# Swapping side chains on a nanobody against EutQ

EutQ is a bacterial ethanolamine utilization protein, here from Pseudomonadota. The modelled binding site spans strands of EutQ, nearby loops and a helical stretch near its C-terminus.

Target sequence, possibly one domain of the protein: MSVTLYRRAEVDFTLVDPAATPDGEYALARLIGVKQSATLGGGLVKFDNCSIEWTLLYDEILVVLSGRFRLRYGEQLENTVEAGPGDVLWLPNKTRLAYEGEKAELFFAVYPGNWRTLNGYPEV

Starting nanobody: QVQLQESGGGLVQAGGSLRLSCAASGSIIRYYQPGWYRQAPGKQREFVAISAADFNLYAGSVKGRFTISRDNAKNTVYLQMNSLEPEDTAVYYCNVRNPVDSYWGQGTQVTVSA

Predicted complex (target, then binder):
Amino acid sequence: MSVTLYRRAEVDFTLVDPAATPDGEYALARLIGVKQSATLGGGLVKFDNCSIEWTLLYDEILVVLSGRFRLRYGEQLENTVEAGPGDVLWLPNKTRLAYEGEKAELFFAVYPGNWRTLNGYPEV
Amino acid sequence: QVQLQESGGGLVQAGGSLRLSCAASGSIIRYYQPGWYRQAPGKQREFVAISAADFNLYAGSVKGRFTISRDNAKNTVYLQMNSLEPEDTAVYYCNVRNPVDSYWGQGTQVTVSA
């Protein structure tokens, strides 16, 4: 295993569920997965004019790189935090949330990176 | 495409019980976080319960009275509702989601009479 540089200009994003975001974008570039790391997962993600609900199965760190990011969280998604470039968010495991944004791009890291395997989901 | 079909709703007296079922097409429940949501007339839809892989979450208003469970072999999610109260009256919706997609059922009516 050696140091790897992921140049931003060469990163390919995959649209996630484009039928559910016809007027927006939810796209993911998974750079560090189970082939690269025994512990961490990470990559880049875009949110634009969308609201993606999820309950975490991992700890997550987000860094806003561009655009405007909004996180709703809590039992009924009753809490809101907004973040801009350079801001860092800590999202603990089991948080119920919704990811939202206006042309937002973020770095994400998750622990454990093999959370899909640990929870019976297929790896991607 | 995932299709969800709820069943088991109906009219029940306060203090009674109902069990809701949500059958999914295909063998997909294993790959999703299934959940139950409800909407009373004039109110926003609210979270009721989610079954994650090794833990469940409940809204505070139903904790201790409702139990979510799943049967991956039958591709079905259940909501056992005990000690029902008139405030539980709502249309109950099944949902399955993962980070990439989400699907909703058509809903089933639960009415709890005093």
């Amino acid at each position: 295993m050696s140091v790897t540089l992921y140049r931003r200009a060469e990163v390919d994003f995959t649209l996630v569920d484009p039928a559910a975001t016809p007027d927006g974008e939810y796209a993911l570039a998974r750079l560090i997965g189970v082939k690269q790391s025994a512990t961490l997962g990470g990559g880049l993600v875009k949110f634009d004019n969308c609201s993606i609900e999820w309950t975490l199965l991992y700890d997550e760190i987000l860094v806003v790189l561009s655009g405007r990011f909004r996180l709703r969280y809590g039992e009924q998604l009753e809490n809101t935090v907004e973040a801009g470039p350079g801001d860092v968010l800590w999202l603990p495991n089991k948080t119920r949330l919704a990811y939202e944004g206006e042309k937002a791009e973020l770095f994400f890291a998750v622990y454990p990176g093999n959370w899909r395997t640990l929870n019976g989901y297929p790896e991607v | 495409q995932v299709q969800l079909q709820e069943s088991g709703g109906g009219l029940v007296q306060a203090g009674g019980s109902l069990r809701l079922s949500c059958a999914a097409s295909g063998s997909i429940i294993r790959y999703y976080q299934p959940g139950w949501y409800r909407q009373a007339p004039g109110k926003q839809r609210e979270f009721v319960a989610i079954s994650a892989a090794d833990f469940n979450l409940y809204a505070g208003s139903v904790k201790g009275r409702f139990t979510i469970s799943r049967d991956n072999a039958k591709n079905t999610v259940y909501l056992q509702m005990n000690s029902l109260e008139p405030e539980d009256t709502a249309v109950y919706y099944c949902n399955v989601r993962n980070p990439v997609d989400s699907y909703w059922g058509q809903g089933t009516q639960v009415t709890v009479s005093a």

Residues are numbered sequentially along each chain, not by an antibody scheme, and swaps always refer to the binder. All structures are computed, and the effect of each swap is inferred from the predicted interface rather than measured.

## The CDR loops along EutQ's strands

The first mutant combines Q33→S and A59→R. In CDR1, Q33 lies against target W54 and T55 and hydrogen-bonds to the latter's backbone, while A59 in CDR2 rests on target E75. Predicted affinity falls sharply relative to the starting design, and no reliable pose emerges. Serine may be too short to reach the backbone, and arginine may crowd its spot despite complementing the glutamate's charge.

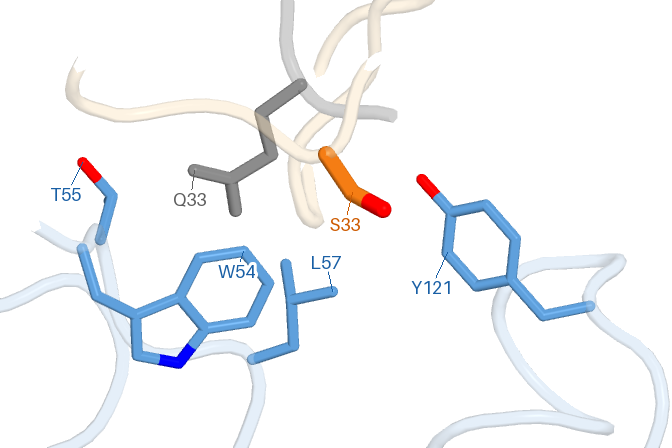
Q33→S beside target W54, T55, L57 and Y121, with the old side chain gray, the new one orange and the target blue. Dashes in these pictures mark polar contacts in a single prediction; the description keeps to bonds found in a majority of the models.

F55→L and V100→Y alter a CDR2 ring that covers target T55, L57 and K94, and a CDR3 valine that meets target V16. After these swaps, predicted affinity is much lower, and the binder's placement is uncertain. Leucine lacks the ring's broad face, and tyrosine may be too bulky for the valine's space.

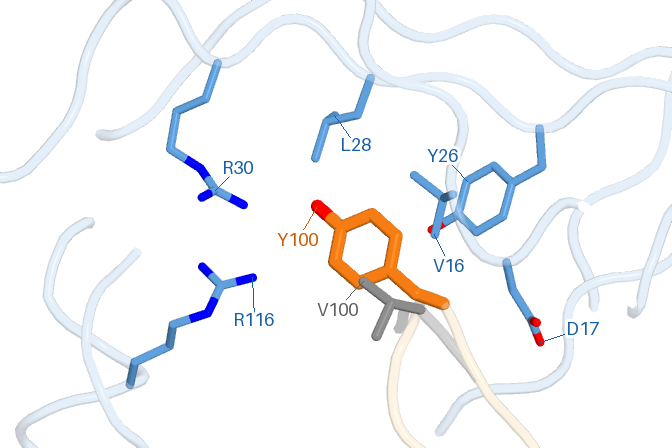
V100→Y laid onto the earlier pose, near target V16, D17, Y26, L28, R30 and R116.

Next, V100→T is paired with Y32→M, at a CDR1 residue that only grazes target Y121. Set against the best design so far, predicted affinity comes out about even, and the swaps are not kept. Methionine still grazes Y121, and threonine, shaped much like valine, still meets V16, which probably explains the tolerance.

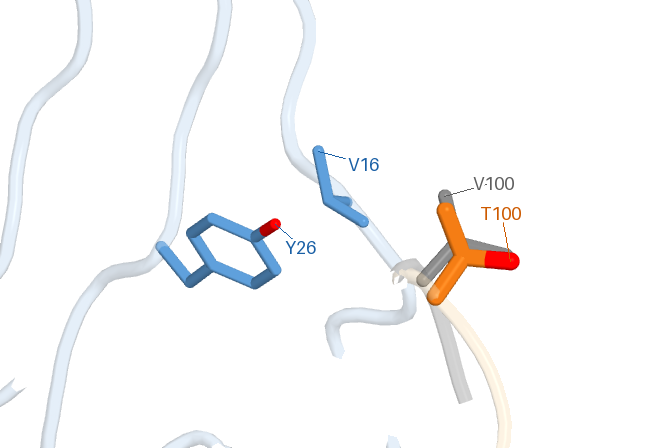
V100→T beside target V16 and Y26.

Q33→S returns with L57→Q, replacing a CDR2 leucine in light contact with target T55 and K94. The computed verdict on binding is strongly unfavorable, with no dependable pose. Two mutants now point to the glutamine's backbone hydrogen bond as important, though neither tests it alone.

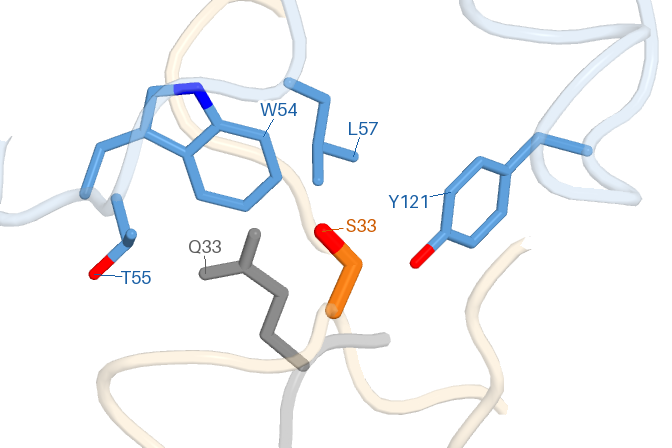
Q33→S among target W54, T55, L57 and Y121.

F55→Y adds a hydroxyl to the ring over target T55, L57 and K94, while V100→A trims the contact with target V16. Predicted affinity falls, and the pose cannot be trusted. Being aromatic may not suffice at position 55, although the smaller alanine could also contribute.

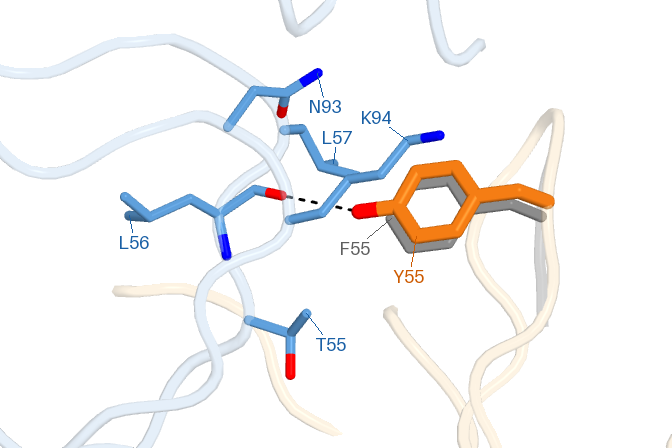
F55→Y near target T55, L56, L57, N93 and K94.

A59→L enlarges the residue against target E75. Its partner, R97→S, replaces a CDR3 arginine that lies along target E53 and W54, forming both a salt bridge and a backbone hydrogen bond with E53. Afterward, expected affinity is lower, and the complex is poorly defined. Serine has neither the charge nor the length for that bridge, a plausible cause, though leucine may also fit badly.

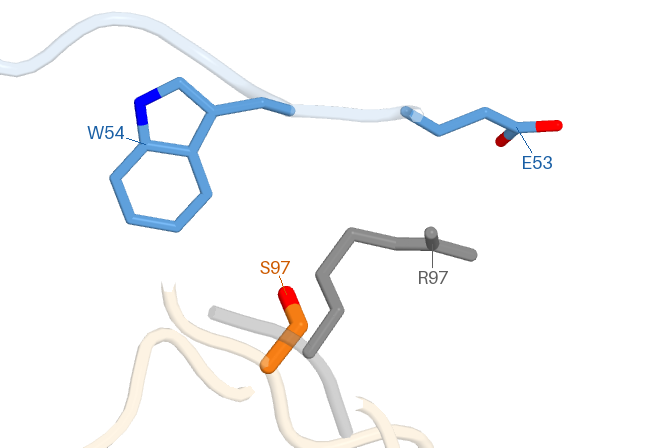
R97→S beside target E53 and W54.

## CDR2 and its surroundings

A53→G and D54→G remove neighboring side chains near target N119, which the alanine presses against and the aspartate brushes. This mutant's predicted affinity comes out ahead, making it the best design so far, and both glycines carry forward. G53 only skims target N119 and Y121, but G54 gains a backbone hydrogen bond to N119, and binder A52 settles against target T55. Glycine permits backbone angles that other residues resist, so the pair may let the loop fit more closely.

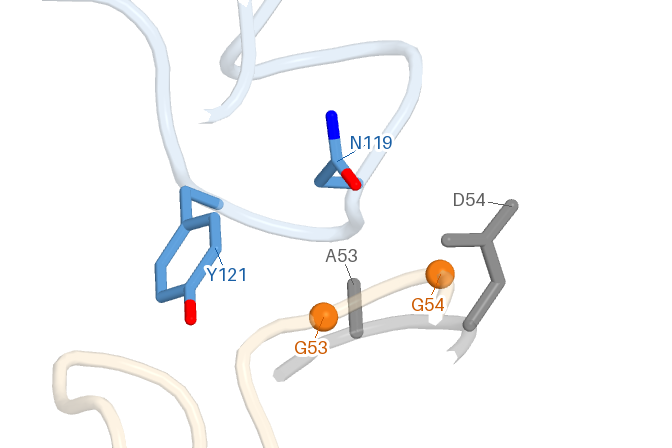
A53→G and D54→G near target N119 and Y121.

On this background, F55→L joins R97→T, changing both the ring over target T55, L57 and K94 and the salt bridge to target E53. The predicted effect is strongly unfavorable, and no convincing pose is found. Two substantial contacts are altered together, so either could account for the loss.

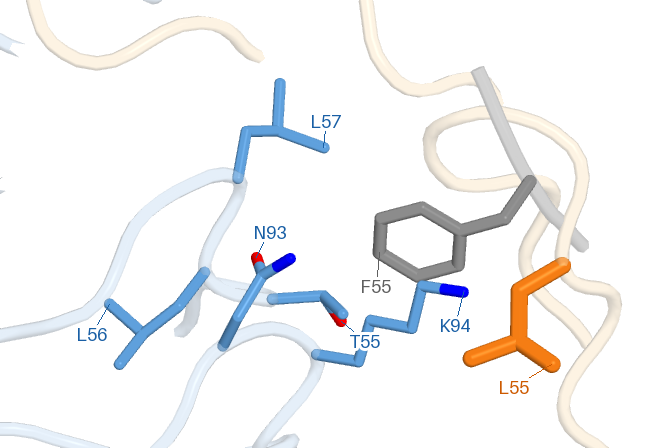
F55→L near target T55, L56, L57, N93 and K94.

F55→T shrinks the same ring position, while R30→K changes a CDR1 residue now only lightly touching target G120, Y121 and P122. Predicted affinity drops steeply. The pose shifts: the lysine makes no steady contact, and the threonine merely grazes target K94. The G54 hydrogen bond and V100's contact with target V16 also disappear, suggesting that the ring helps position the whole binder.

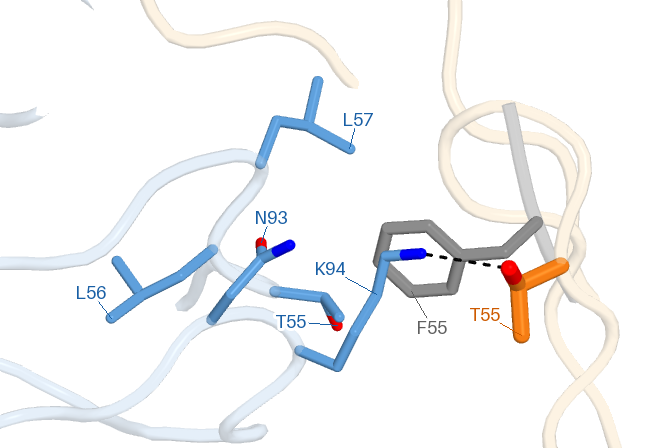
F55→T near target T55, L56, L57, N93 and K94.

## CDR3 and the flanking loops

P99→L and V100→S change the CDR3 residues lying against target W54 and V16, respectively. With these swaps, predicted affinity is higher, and both enter the best design so far. L99 touches target W54 and W115 and makes a backbone hydrogen bond to target Y26, a bond the proline also made in the starting design. S100 only brushes target V16 and D17. A longer hydrophobic side chain spanning both tryptophans is a likely explanation, though the swaps are not separated.

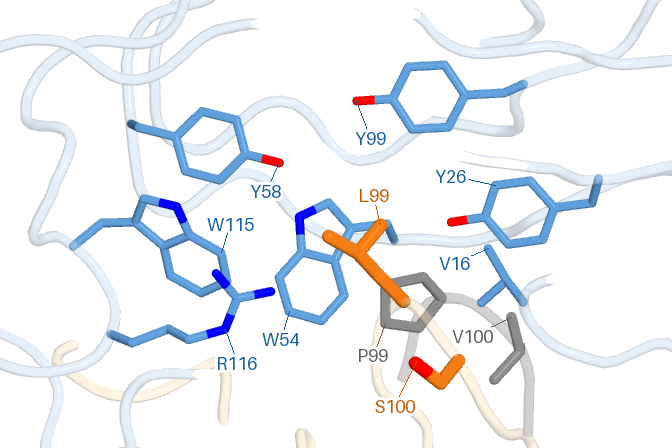
P99→L and V100→S among target V16, Y26, W54, Y58, Y99, W115 and R116.

N56→T alters a CDR2 residue with no steady target contact, and S100→G removes the side chain skimming target V16 and D17. Predicted affinity comes out roughly even, so neither is kept. T56 stays clear of the target and G100 remains in faint contact, suggesting that these side chains contribute little.

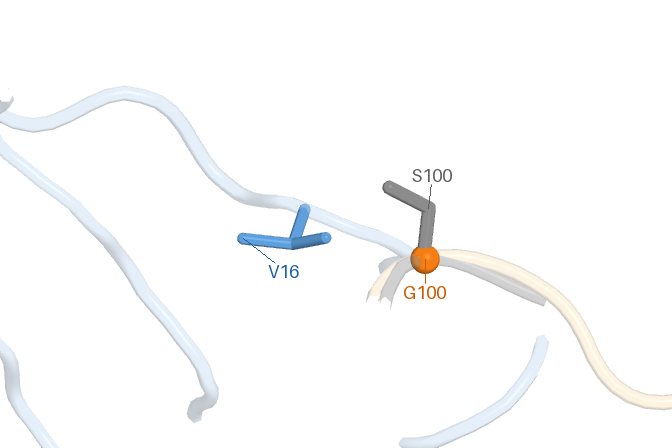
S100→G beside target V16.

Y31→D replaces the CDR1 ring resting on target P122, and A52→I enlarges the CDR2 residue against target T55. The computed call is strongly unfavorable, leaving no credible pose. Aspartate is a poor substitute for a ring against proline, and branched isoleucine may not fit where alanine does.

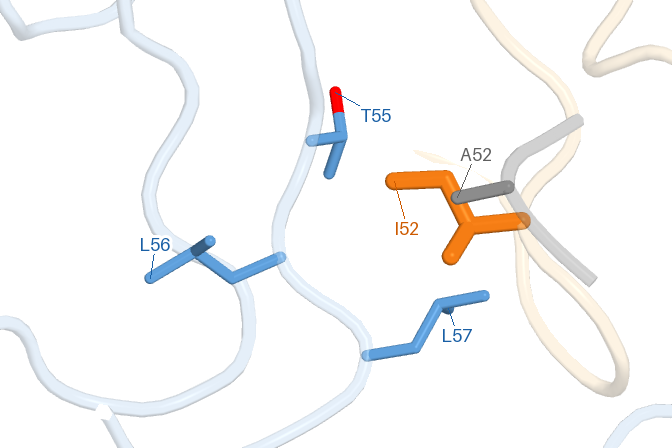
A52→I laid onto the earlier pose, near target T55, L56 and L57.

L99→F puts a ring in place of the leucine touching target W54 and W115, and S100→A changes the light contact with target V16 and D17. Predicted affinity falls. Yet F99 keeps both tryptophan contacts and the backbone bond to target Y26, and A100 sits more firmly against V16. The contacts do not explain this loss.

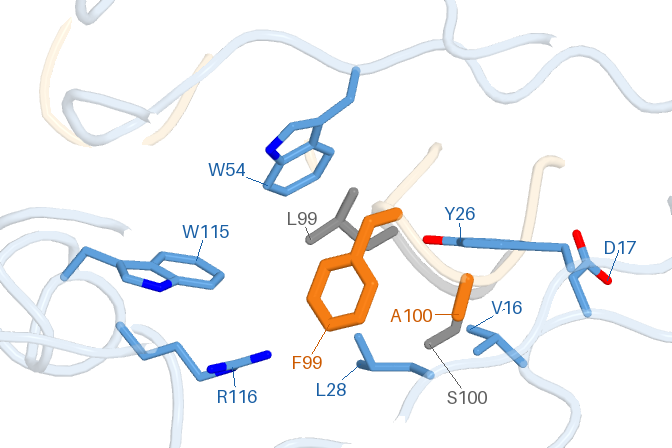
L99→F and S100→A among target V16, D17, Y26, L28, W54, W115 and R116.

F55→I changes the ring over target T55, L57 and K94, while N98→P changes a CDR3 residue now just grazing target E53 and W54. After the pair, expected affinity is lower. Isoleucine keeps the L57 and K94 contacts but loses T55, and proline touches its surroundings only lightly. Binder G53 gains a backbone bond to target Y121, and binder L57 meets target T55. However, A59 leaves target E75, and L99 loses target Y26 and W54. Proline may distort CDR3, compounding the loss of the ring.

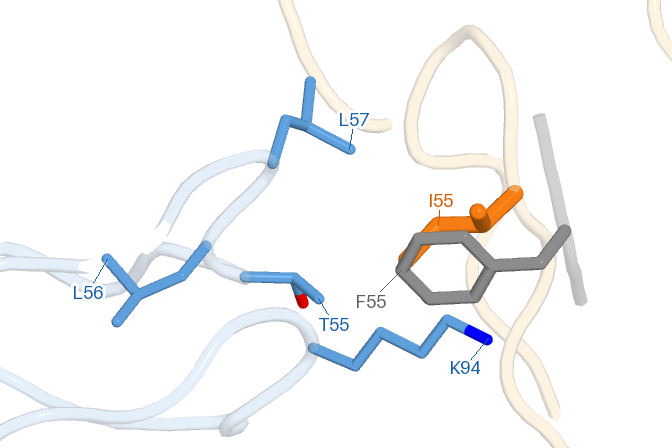
F55→I near target T55, L56, L57 and K94.

## Polar contacts around CDR2 and CDR3

I50→Y enlarges a CDR2 residue that brushes target T55, and G54→N replaces the glycine bonded through its backbone to target N119. Predicted affinity comes out far behind. Y50 still only brushes T55, and N54 loses the hydrogen bond, although framework Y37 gains one to target E53. Like the original aspartate, asparagine may hinder the loop shape that glycine allows, but the bulky tyrosine could also be responsible.

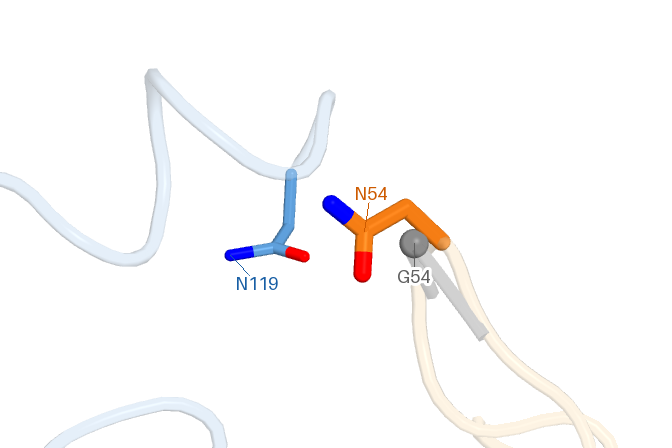
G54→N beside target N119.

N56→T, again at a position without steady contact, is combined with D101→S in CDR3, where the aspartate sits close to the similarly charged target D17. The predicted effect is favorable, and both swaps are kept. T56 remains away from the target, S101 lightly touches D17, and binder Y32 loses a backbone bond to target Y121. Since N56→T appeared earlier in a neutral mutant, relief of charge repulsion is the likelier cause.

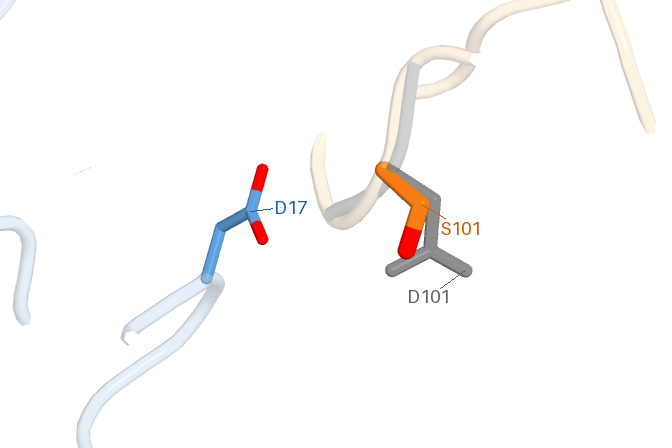
D101→S beside target D17.

## The whole interface

This last mutant is the best overall, carrying A53→G, D54→G, N56→T, P99→L, V100→S and D101→S. Its predicted binding is far better than the starting design's, and its interface is modelled with confidence.

Final nanobody: QVQLQESGGGLVQAGGSLRLSCAASGSIIRYYQPGWYRQAPGKQREFVAISAGGFTLYAGSVKGRFTISRDNAKNTVYLQMNSLEPEDTAVYYCNVRNLSSSYWGQGTQVTVSA

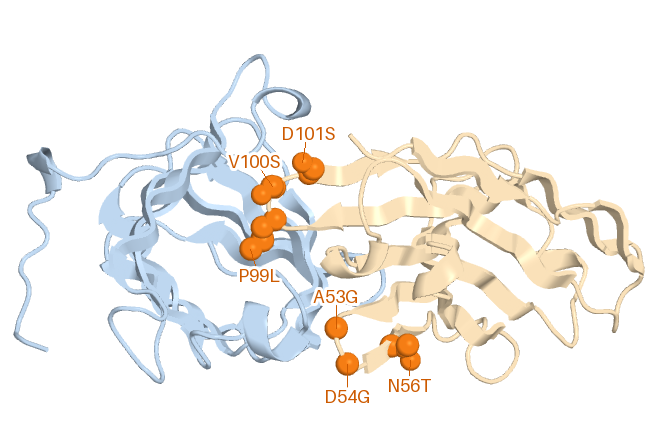
The final complex, with the target pale blue, the binder pale orange and side chains that differ from the start as orange spheres.

The predictions favor a binder with glutamine at 33 to reach target T55's backbone, phenylalanine at 55 over target T55, L57 and K94, and arginine at 97 to pair with target E53. Leucine at 99 spans target W54 and W115, and tyrosine at 31 covers target P122. Binder Y37, F47, L57 and G60 complete the interface around target E75, Q76 and R96.

Small residues are favored at binder positions 52 and 59, glycines at 53 and 54, and a neutral side chain at 101, while 100 tolerates several small ones. Because swaps always come in pairs, these preferences remain inferences. The predictions argue against replacing Q33, F55 or R97, adding bulk at the close contacts, and placing a negative charge beside target D17.